A helical minibinder against regulatory protein GemA

An arginine on one of GemA's helices stands out at this site, offering a charged tip for polar partners and a long stem for nonpolar ones. Small hydrophobic residues, acidic side chains and loops surround it. The binder is a 67-residue minibinder. All structures and binding effects described here are computational predictions, not measurements.

Target sequence: MAAARHTGGRKPASIRTLWAIAKSEELKLSDEDLHAVVYRETGKESMKKLSQGEINTLARILQNMKDGVQRDVNAKRIDEGGNAQTERQRRKIYALCDALGWNDDPRRLEGFVKRVTHVDRVEWLSIPQCEKVIEGLKAMVARQKKKGEISE

Starting binder: QSRRRRLFAFFRDNFFDIRQEARQVRNPKPKRRLLRLARRLLELMGKANPAGFARFVRRYPEIVADQ

Co-folded model of the target and the binder:
């Protein structure tokens, strides 16, 4: 059963819907870009023979892209490969990295995480591993604040 | 900033996925279309987080230049 089904109000998407989302100010996808999305999802080079189910799926994908440009894509999308139980901890890890000035270099965080936990990706950390990383990052933030180098 | 990082990562992950998929496509027309989409995703990464994109380009110069 499709988890995305809603009751009571959503009109079926149409080919016109796909074009409208693709050409939105947020996405500004070219005609070729939309055909690439269609090909990627369906294997079809043409929109001519899309089923209603394919159209609905494409509309959802395109709408998710549009929403992500305008505002934060729900953190669940980025963390879907991670443990849901650690989502709050991972957000804190990223916030501490922002305070340290590490948010622009994923190798810095990845290297620290690997050294402390031997895990390659933040998304793969367990609850106790996240706690260990958080404590280490907190200590680094505290040290930088005493030197007056962290502005946040 | 954490919101910009999440949006950036969303487009980055899709960029890498689409790039890898395009390498497996034999038909030149859909291949070219996928590569163009990958280029559009790079533009969206830069729009979402310009500082993060500058660092991404520095880390993956060959991949970016190839687009």
């Amino acid at each position: 059963m499709a988890a995305a089904r809603h009751t009571g109000g959503r009109k079926p998407a149409s080919i016109r819907t796909l074009w409208a989302i693709a050409k939105s100010e947020e996405l500004k996808l070219s005609d070729e870009d939309l055909h690439a999305v269609v090909y990627r999802e369906t294997g079809k080079e043409s929109m001519k023979k899309l089923s209603q189910g394919e159209i609905n799926t494409l509309a959802r994908i395109l709408q998710n892209m549009k929403d992500g440009v305008q505002r934060d894509v729900n953190a669940k999308r980025i963390d879907e490969g991670g443990n849901a139980q650690t989502e709050r901890q991972r957000r804190k890890i990223y916030a501490l990295c922002d305070a340290l000035g590490w948010n622009d270099d994923p190798r810095r965080l990845e290297g620290f995480v690997k050294r402390v936990t031997h895990v390659d990706r933040v998304e793969w950390l367990s609850i106790p591993q996240c706690e260990k990383v958080i404590e280490g990052l907190k200590a680094m933030v505290a040290r930088q604040k005493k030197k007056g180098e962290i502005s946040e | 900033q954490s919101r910009r990082r999440r949006l950036f990562a969303f487009f980055r992950d899709n960029f890498f996925d689409i790039r890898q998929e395009a390498r497996q496509v034999r038909n030149p027309k859909p291949k070219r279309r996928l590569l163009r989409l990958a280029r559009r995703l790079l533009e969206l990464m830069g729009k979402a987080n310009p500082a993060g994109f500058a660092r991404f380009v520095r880390r993956y110069p060959e991949i970016v230049a190839d687009q």

In the starting model, Asn14, Ile18 and Glu21 of the binder's first helix gather around that arginine, target Arg40, while Phe10 and Phe11 meet target Met65 and Val69. The second helix lays Pro30, Arg33, Leu34 and Leu37 along the target surface from Glu32 to Glu45. The binder also has an arginine at position 40. Each design is compared with the parent sequence, meaning the best so far, and changes always refer to the binder.

The model suggests that R55H leaves affinity where it was. Neither arginine nor histidine makes a lasting target contact from this third-helix position, which may explain the indifference, although the binder shifts on the target. The parent sequence is retained.

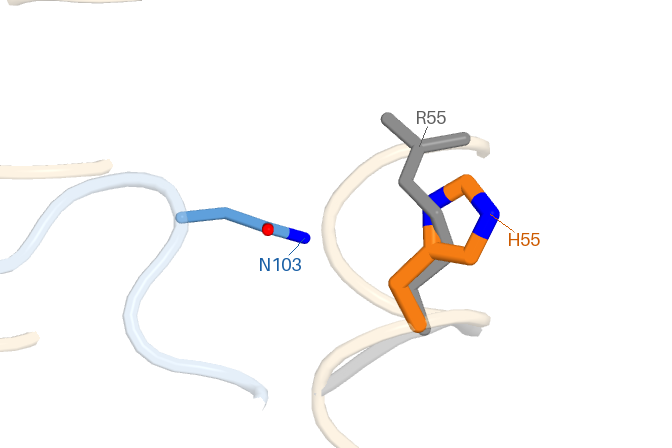
R55H near target Asn103, with the old side chain in gray, the new one in orange and the target in blue. In every panel, a dashed line is a polar contact in that particular model; only those that persist from model to model count as bonds in the text.

R33M is flagged for a possible loss of affinity. Binder Arg33, on the second helix, lies against target Glu32, His35 and Ala36, forms a salt bridge with Glu32 and hydrogen-bonds to the backbone of Glu45. Methionine offers a long nonpolar chain but cannot supply those polar interactions, and the variant cannot be placed reliably. Arginine stays.

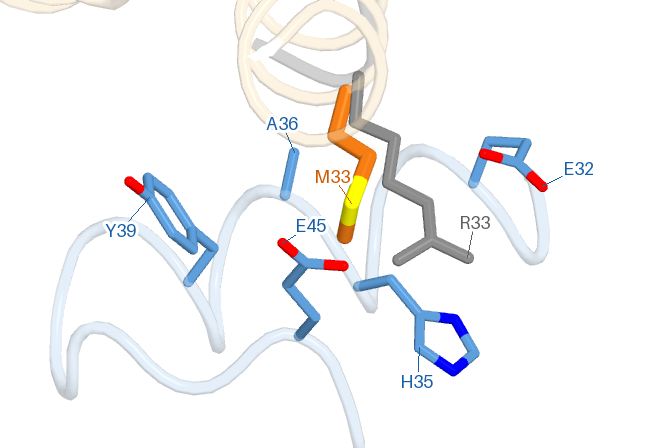
R33M with target Glu32, His35, Ala36, Tyr39 and Glu45.

The R33D variant is also predicted to bind more weakly than the parent sequence, and its placement is uncertain. Aspartate is short and would bring negative charge toward target Glu32 and Glu45, so it probably loses arginine's reach and adds repulsion. The change is dropped.

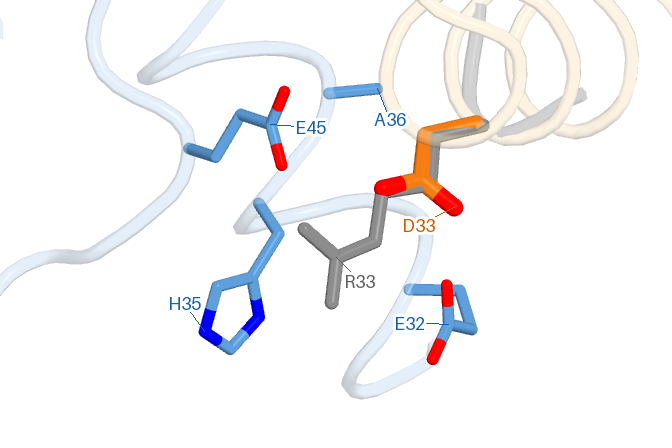
R33D with target Glu32, His35, Ala36 and Glu45.

R5Y seems not to matter for predicted binding. Binder Arg5, early in the first helix, has no stable partner on the target, and tyrosine only grazes target Trp124 as the binder moves. The ring apparently buries too little surface to help, and it is not kept.

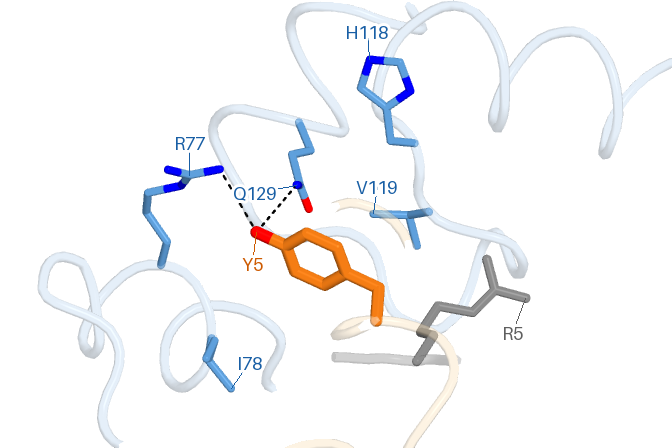
R5Y with target Arg77, Ile78, His118, Val119 and Gln129.

For L34D, computed binding is weaker than for the parent sequence. Leucine on the second helix rests against target Ala36, Tyr39 and Arg40, whereas the aspartate variant has no dependable binding mode. Despite the nearby positive charge, this patch seems to need nonpolar cover, and leucine remains.

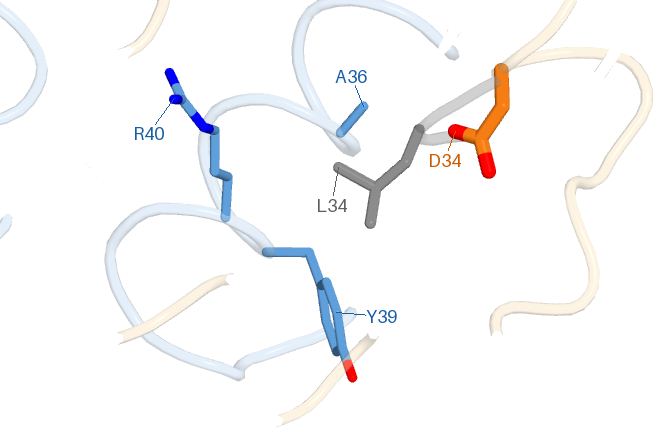
L34D with target Ala36, Tyr39 and Arg40.

Our model suggests that L7N enhances recognition of the target. Both side chains sit against target Gly68 from the first helix. Glycine leaves its backbone accessible, which may suit a small amide better than leucine. Elsewhere, binder Lys47 gains hydrogen bonds to the backbone of target Glu25 and Glu26, and binder Arg40 reaches target Asp33, while binder Leu34 loses touch with target Ala36. The benefit may therefore be partly indirect. This design becomes the parent sequence.

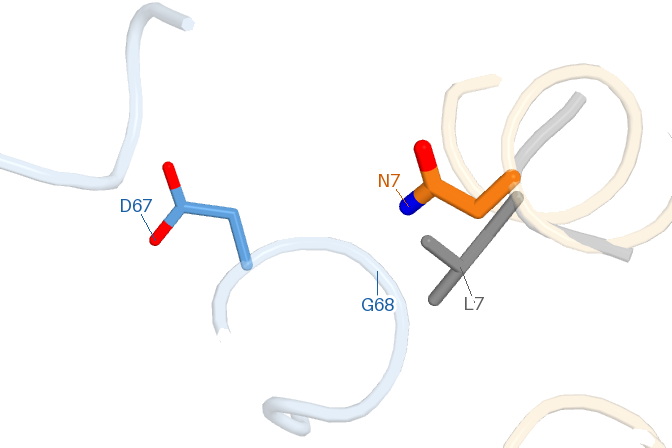
L7N with target Asp67 and Gly68.

Q1Y leaves predicted affinity about the same. At the binder's amino terminus, glutamine and tyrosine each just brush target Trp124. A loose chain end is probably a poor anchor for an aromatic ring, and the change is not carried forward.

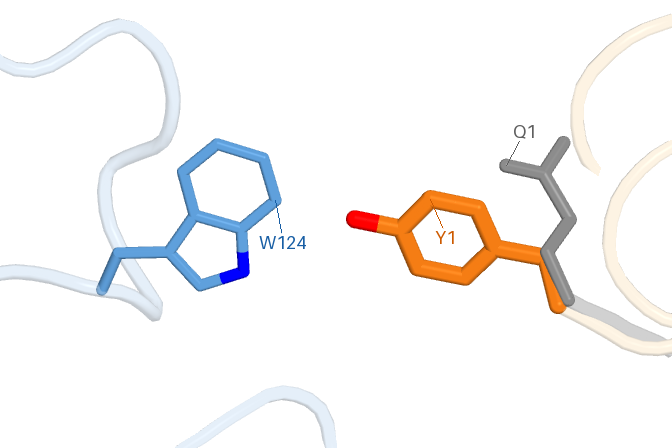
Q1Y with target Trp124.

K47F is flagged as possibly neutral for affinity. Phenylalanine on the second helix gives up lysine's hydrogen bonds to the backbone of target Glu25 and Glu26 and its contact with Val69, finding no regular partner instead. A new salt bridge between binder Arg4 and target Asp72 may compensate, or the lysine contacts may be worth little. Lysine stays.

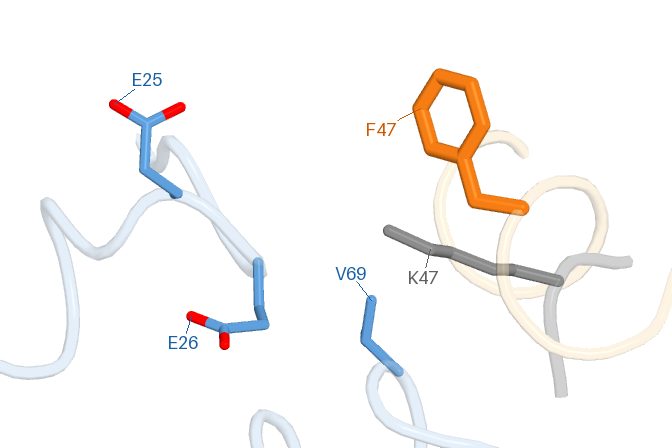
K47F with target Glu25, Glu26 and Val69.

The R33K variant is predicted to bind far more weakly than the parent sequence. Arginine here still bridges to target Glu32 and lies along His35 and Ala36, but with lysine the model finds no reliable arrangement. Taken with the methionine and aspartate results, this suggests that charge alone is insufficient and that arginine's broad, flat guanidinium group matters. The change is rejected.

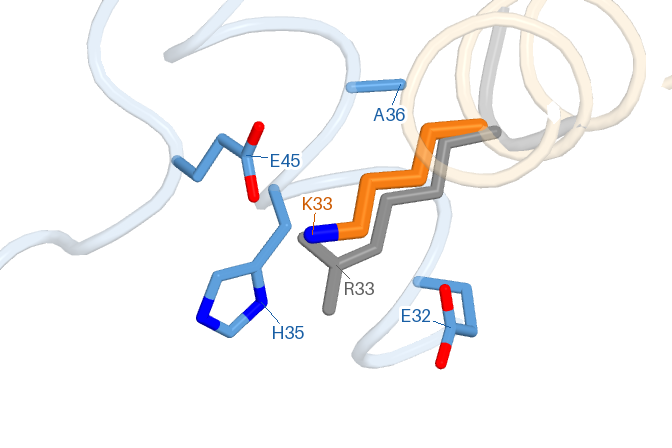
R33K with target Glu32, His35, Ala36 and Glu45.

R40K seems to help binding in the model. Binder Arg40, on the second helix, hydrogen-bonds to the backbone of target Leu27 and lies against Leu29 and Asp33. Lysine preserves these contacts and also bonds to the backbone of target Lys28, although binder Lys47 loses its bond to target Glu25. The compact ammonium group plausibly fits this loop's carbonyls better, so the same swap can have opposite effects at different positions. R40K joins the parent sequence.

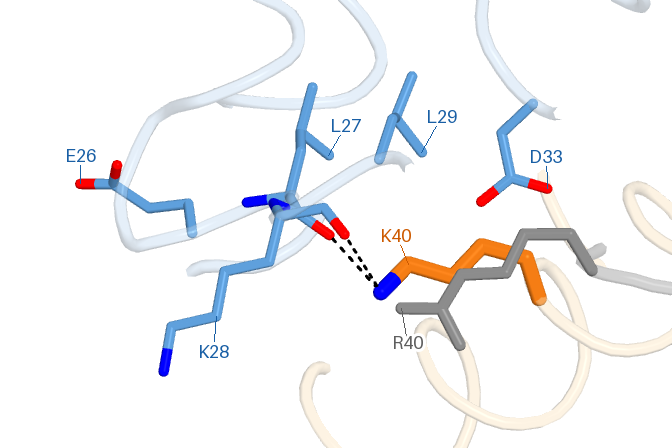
R40K with target Glu26, Leu27, Lys28, Leu29 and Asp33.

For R3L+P30D, computed binding is much weaker. In the parent sequence, Arg3 on the first helix only skims target Asp67, while Pro30 at the start of the second helix sits against target Tyr39 and Glu45. The variant's position is too uncertain to assign contacts. Aspartate beside a glutamate is a plausible cause, but the effects cannot be separated. Neither change is kept.

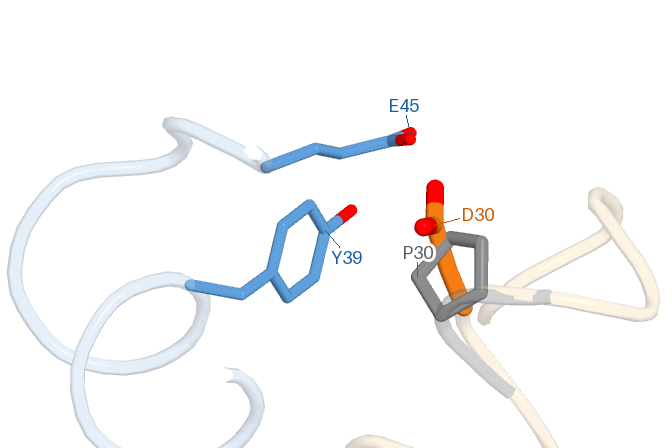
P30D, from R3L+P30D, with target Tyr39 and Glu45.

Our model suggests that R55E has no appreciable effect on recognition. Binder Arg55 now lies near the like-charged target Arg90. Glutamate turns this into a salt bridge and also touches and hydrogen-bonds to target Tyr94, while binder Arg58 comes close to target Arg91. These mostly favorable contacts do not explain the flat result, though it agrees with R55H in marking the position as tolerant. The parent sequence stands.

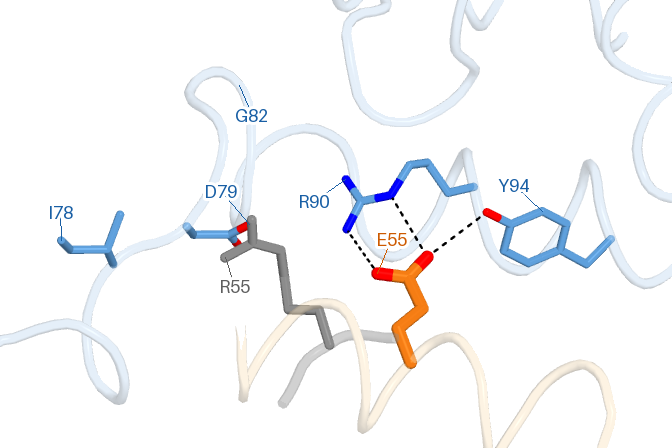
R55E with target Ile78, Asp79, Gly82, Arg90 and Tyr94.

K47Q leaves modelled affinity where it was. Lysine's backbone bond to target Glu26 and its contact with Val69 give way to glancing contacts with Glu26, Val69 and Arg71, and binder Asn27 gains a hydrogen bond to target Glu45. As with phenylalanine, the lysine appears dispensable, but replacing it brings no advantage and it is retained.

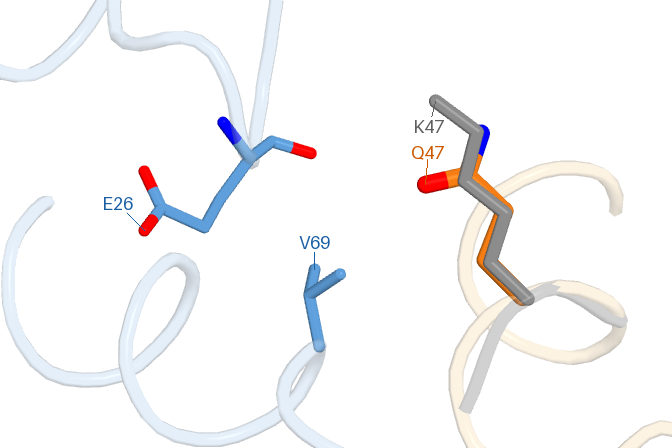
K47Q with target Glu26 and Val69.

N14E is flagged for a possible affinity loss. Asparagine on the first helix hydrogen-bonds to target Arg40, and glutamate forms a salt bridge with it instead. The contacts alone do not account for the decline. A longer, charged side chain may cost more to position and desolvate than the bridge returns. Asparagine stays.

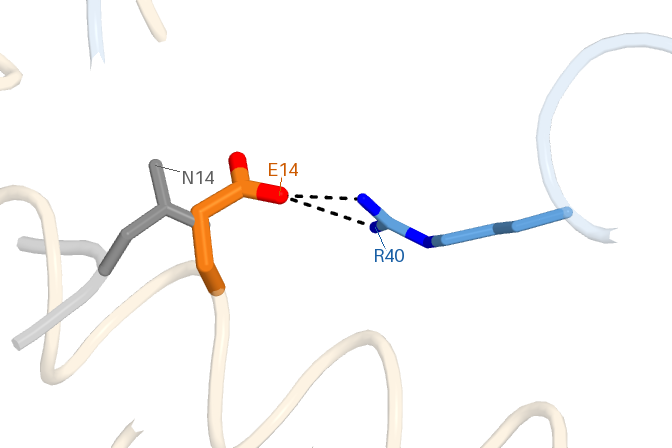
N14E with target Arg40.

The L37Q variant is expected to bind far more weakly than the parent sequence. Leucine in the middle of the second helix covers target Ala36 and Val37, and with glutamine no trustworthy complex emerges. Those side chains offer an amide no hydrogen-bond partners, so burying one there is probably costly. Leucine is kept.

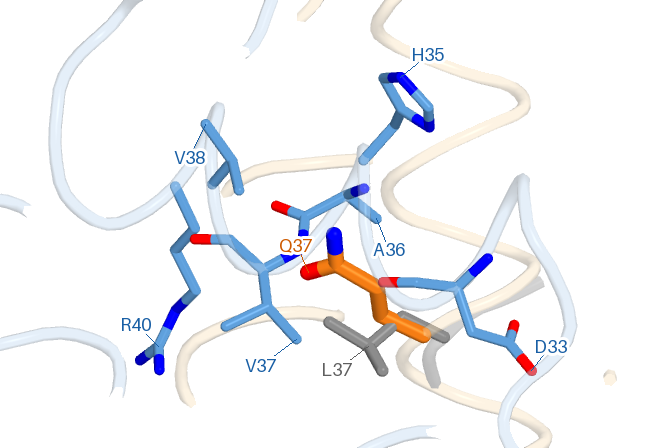
L37Q with target Asp33, His35, Ala36, Val37, Val38 and Arg40.

R5Q+F11H seems to hurt predicted binding badly. On the first helix, position 5 remains without a lasting contact, while His11 keeps only target Met65 from phenylalanine's patch of Met65, Gly68 and Val69. The binder shifts, losing the bond from Asn14 to target Arg40 and a salt bridge from Arg12 to target Glu123. The smaller, more polar ring is the likelier cause, though it is not tested alone. Both changes are discarded.

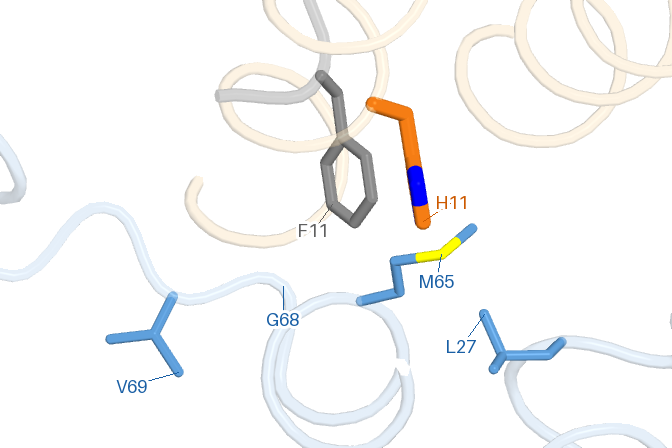
F11H, from R5Q+F11H, with target Leu27, Met65, Gly68 and Val69.

For I18T+A51R, computed binding is stronger. Threonine on the first helix replaces isoleucine's nonpolar contact with target Arg40 by a hydrogen bond. On the third helix, alanine's faint contact with target Asp79 disappears, and arginine finds no firm partner. The binder resettles, bringing Phe10 against target Ile61 and Asn64, while its Glu21 no longer rests on target Arg40 and its Arg12 leaves target Arg121 and Glu123. The hydroxyl may help, but neither change can be credited separately. Both enter the parent sequence.

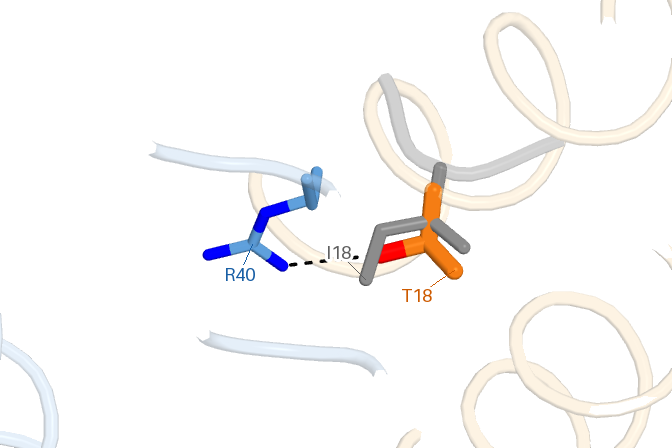
I18T, from I18T+A51R, with target Arg40.

Our model suggests that R3Y+P30D severely hinders recognition. Neither arginine nor tyrosine at position 3 holds on to the target. Asp30 keeps proline's contact with target Tyr39 but sets its charge beside target Glu45. The binder moves, gaining distant salt bridges while Asn7 loses a hydrogen bond to the backbone of target Gly68. Both designs containing P30D fare badly, which points to charge repulsion or the loss of proline, although both also remove Arg3. The pair is dropped.

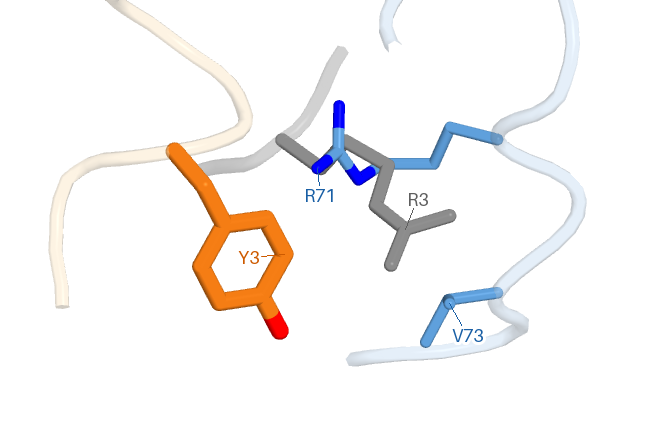
R3Y, from R3Y+P30D, with target Arg71 and Val73.

A9L raises predicted affinity. Neither alanine nor leucine at this first-helix position maintains contact with the target, but the binder shifts and its Arg4 gains a hydrogen bond to target Gln70. Any effect is presumably indirect, since local contacts do not explain it. The change is kept.

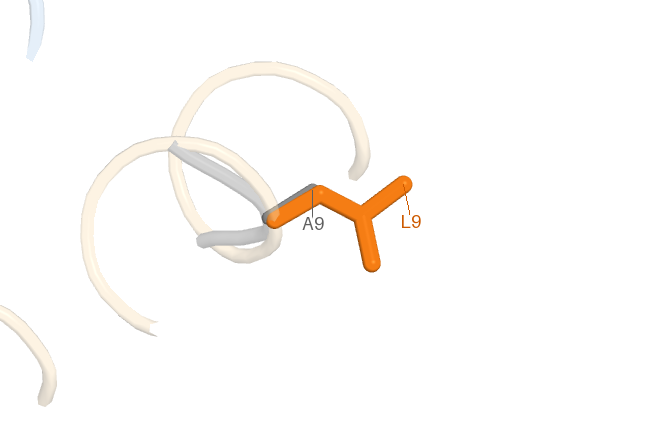
A9L, with no target residue close enough to be drawn.

The best design overall combines L7N, A9L, I18T, R40K and A51R. It is predicted to bind far better than the starting binder, and its interface is modelled with confidence.

Final binder: QSRRRRNFLFFRDNFFDTRQEARQVRNPKPKRRLLRLARKLLELMGKANPRGFARFVRRYPEIVADQ

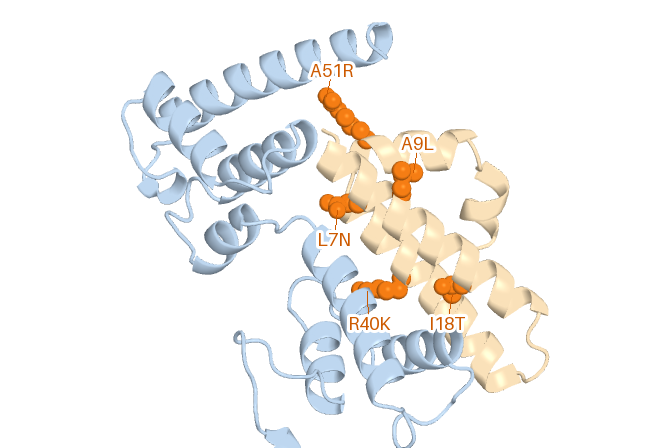
The whole final complex, with the target in pale blue, the binder in pale orange and side chains that differ from the start as orange spheres.

The predictions favor a binder that covers GemA's nonpolar patches with two helices. Leu34 and Leu37 supply hydrophobic side chains over target Ala36, Val37 and Tyr39. Phe11 provides a large nonpolar ring at target Met65 and Gly68, with Phe10 alongside, and Pro30 meets target Tyr39 and Glu45. The evidence for Phe11 and Pro30 comes only from paired changes.

Around these patches, the predictions favor particular polar groups: arginine at binder position 33 beside target Glu32 and His35, lysine at 40 against the target loop around Leu27, and asparagine at 7 against the Gly68 backbone. Target Arg40 appears well served by neutral hydrogen-bond partners, Asn14 and, less certainly, Thr18. Positions 1, 5, 47 and 55 tolerate the single changes tried. The models argue against aspartate at 34, glutamine at 37, glutamate at 14, all tested replacements for Arg33, and probably aspartate at 30 and histidine at 11. A new salt bridge is not by itself a sign of better predicted binding.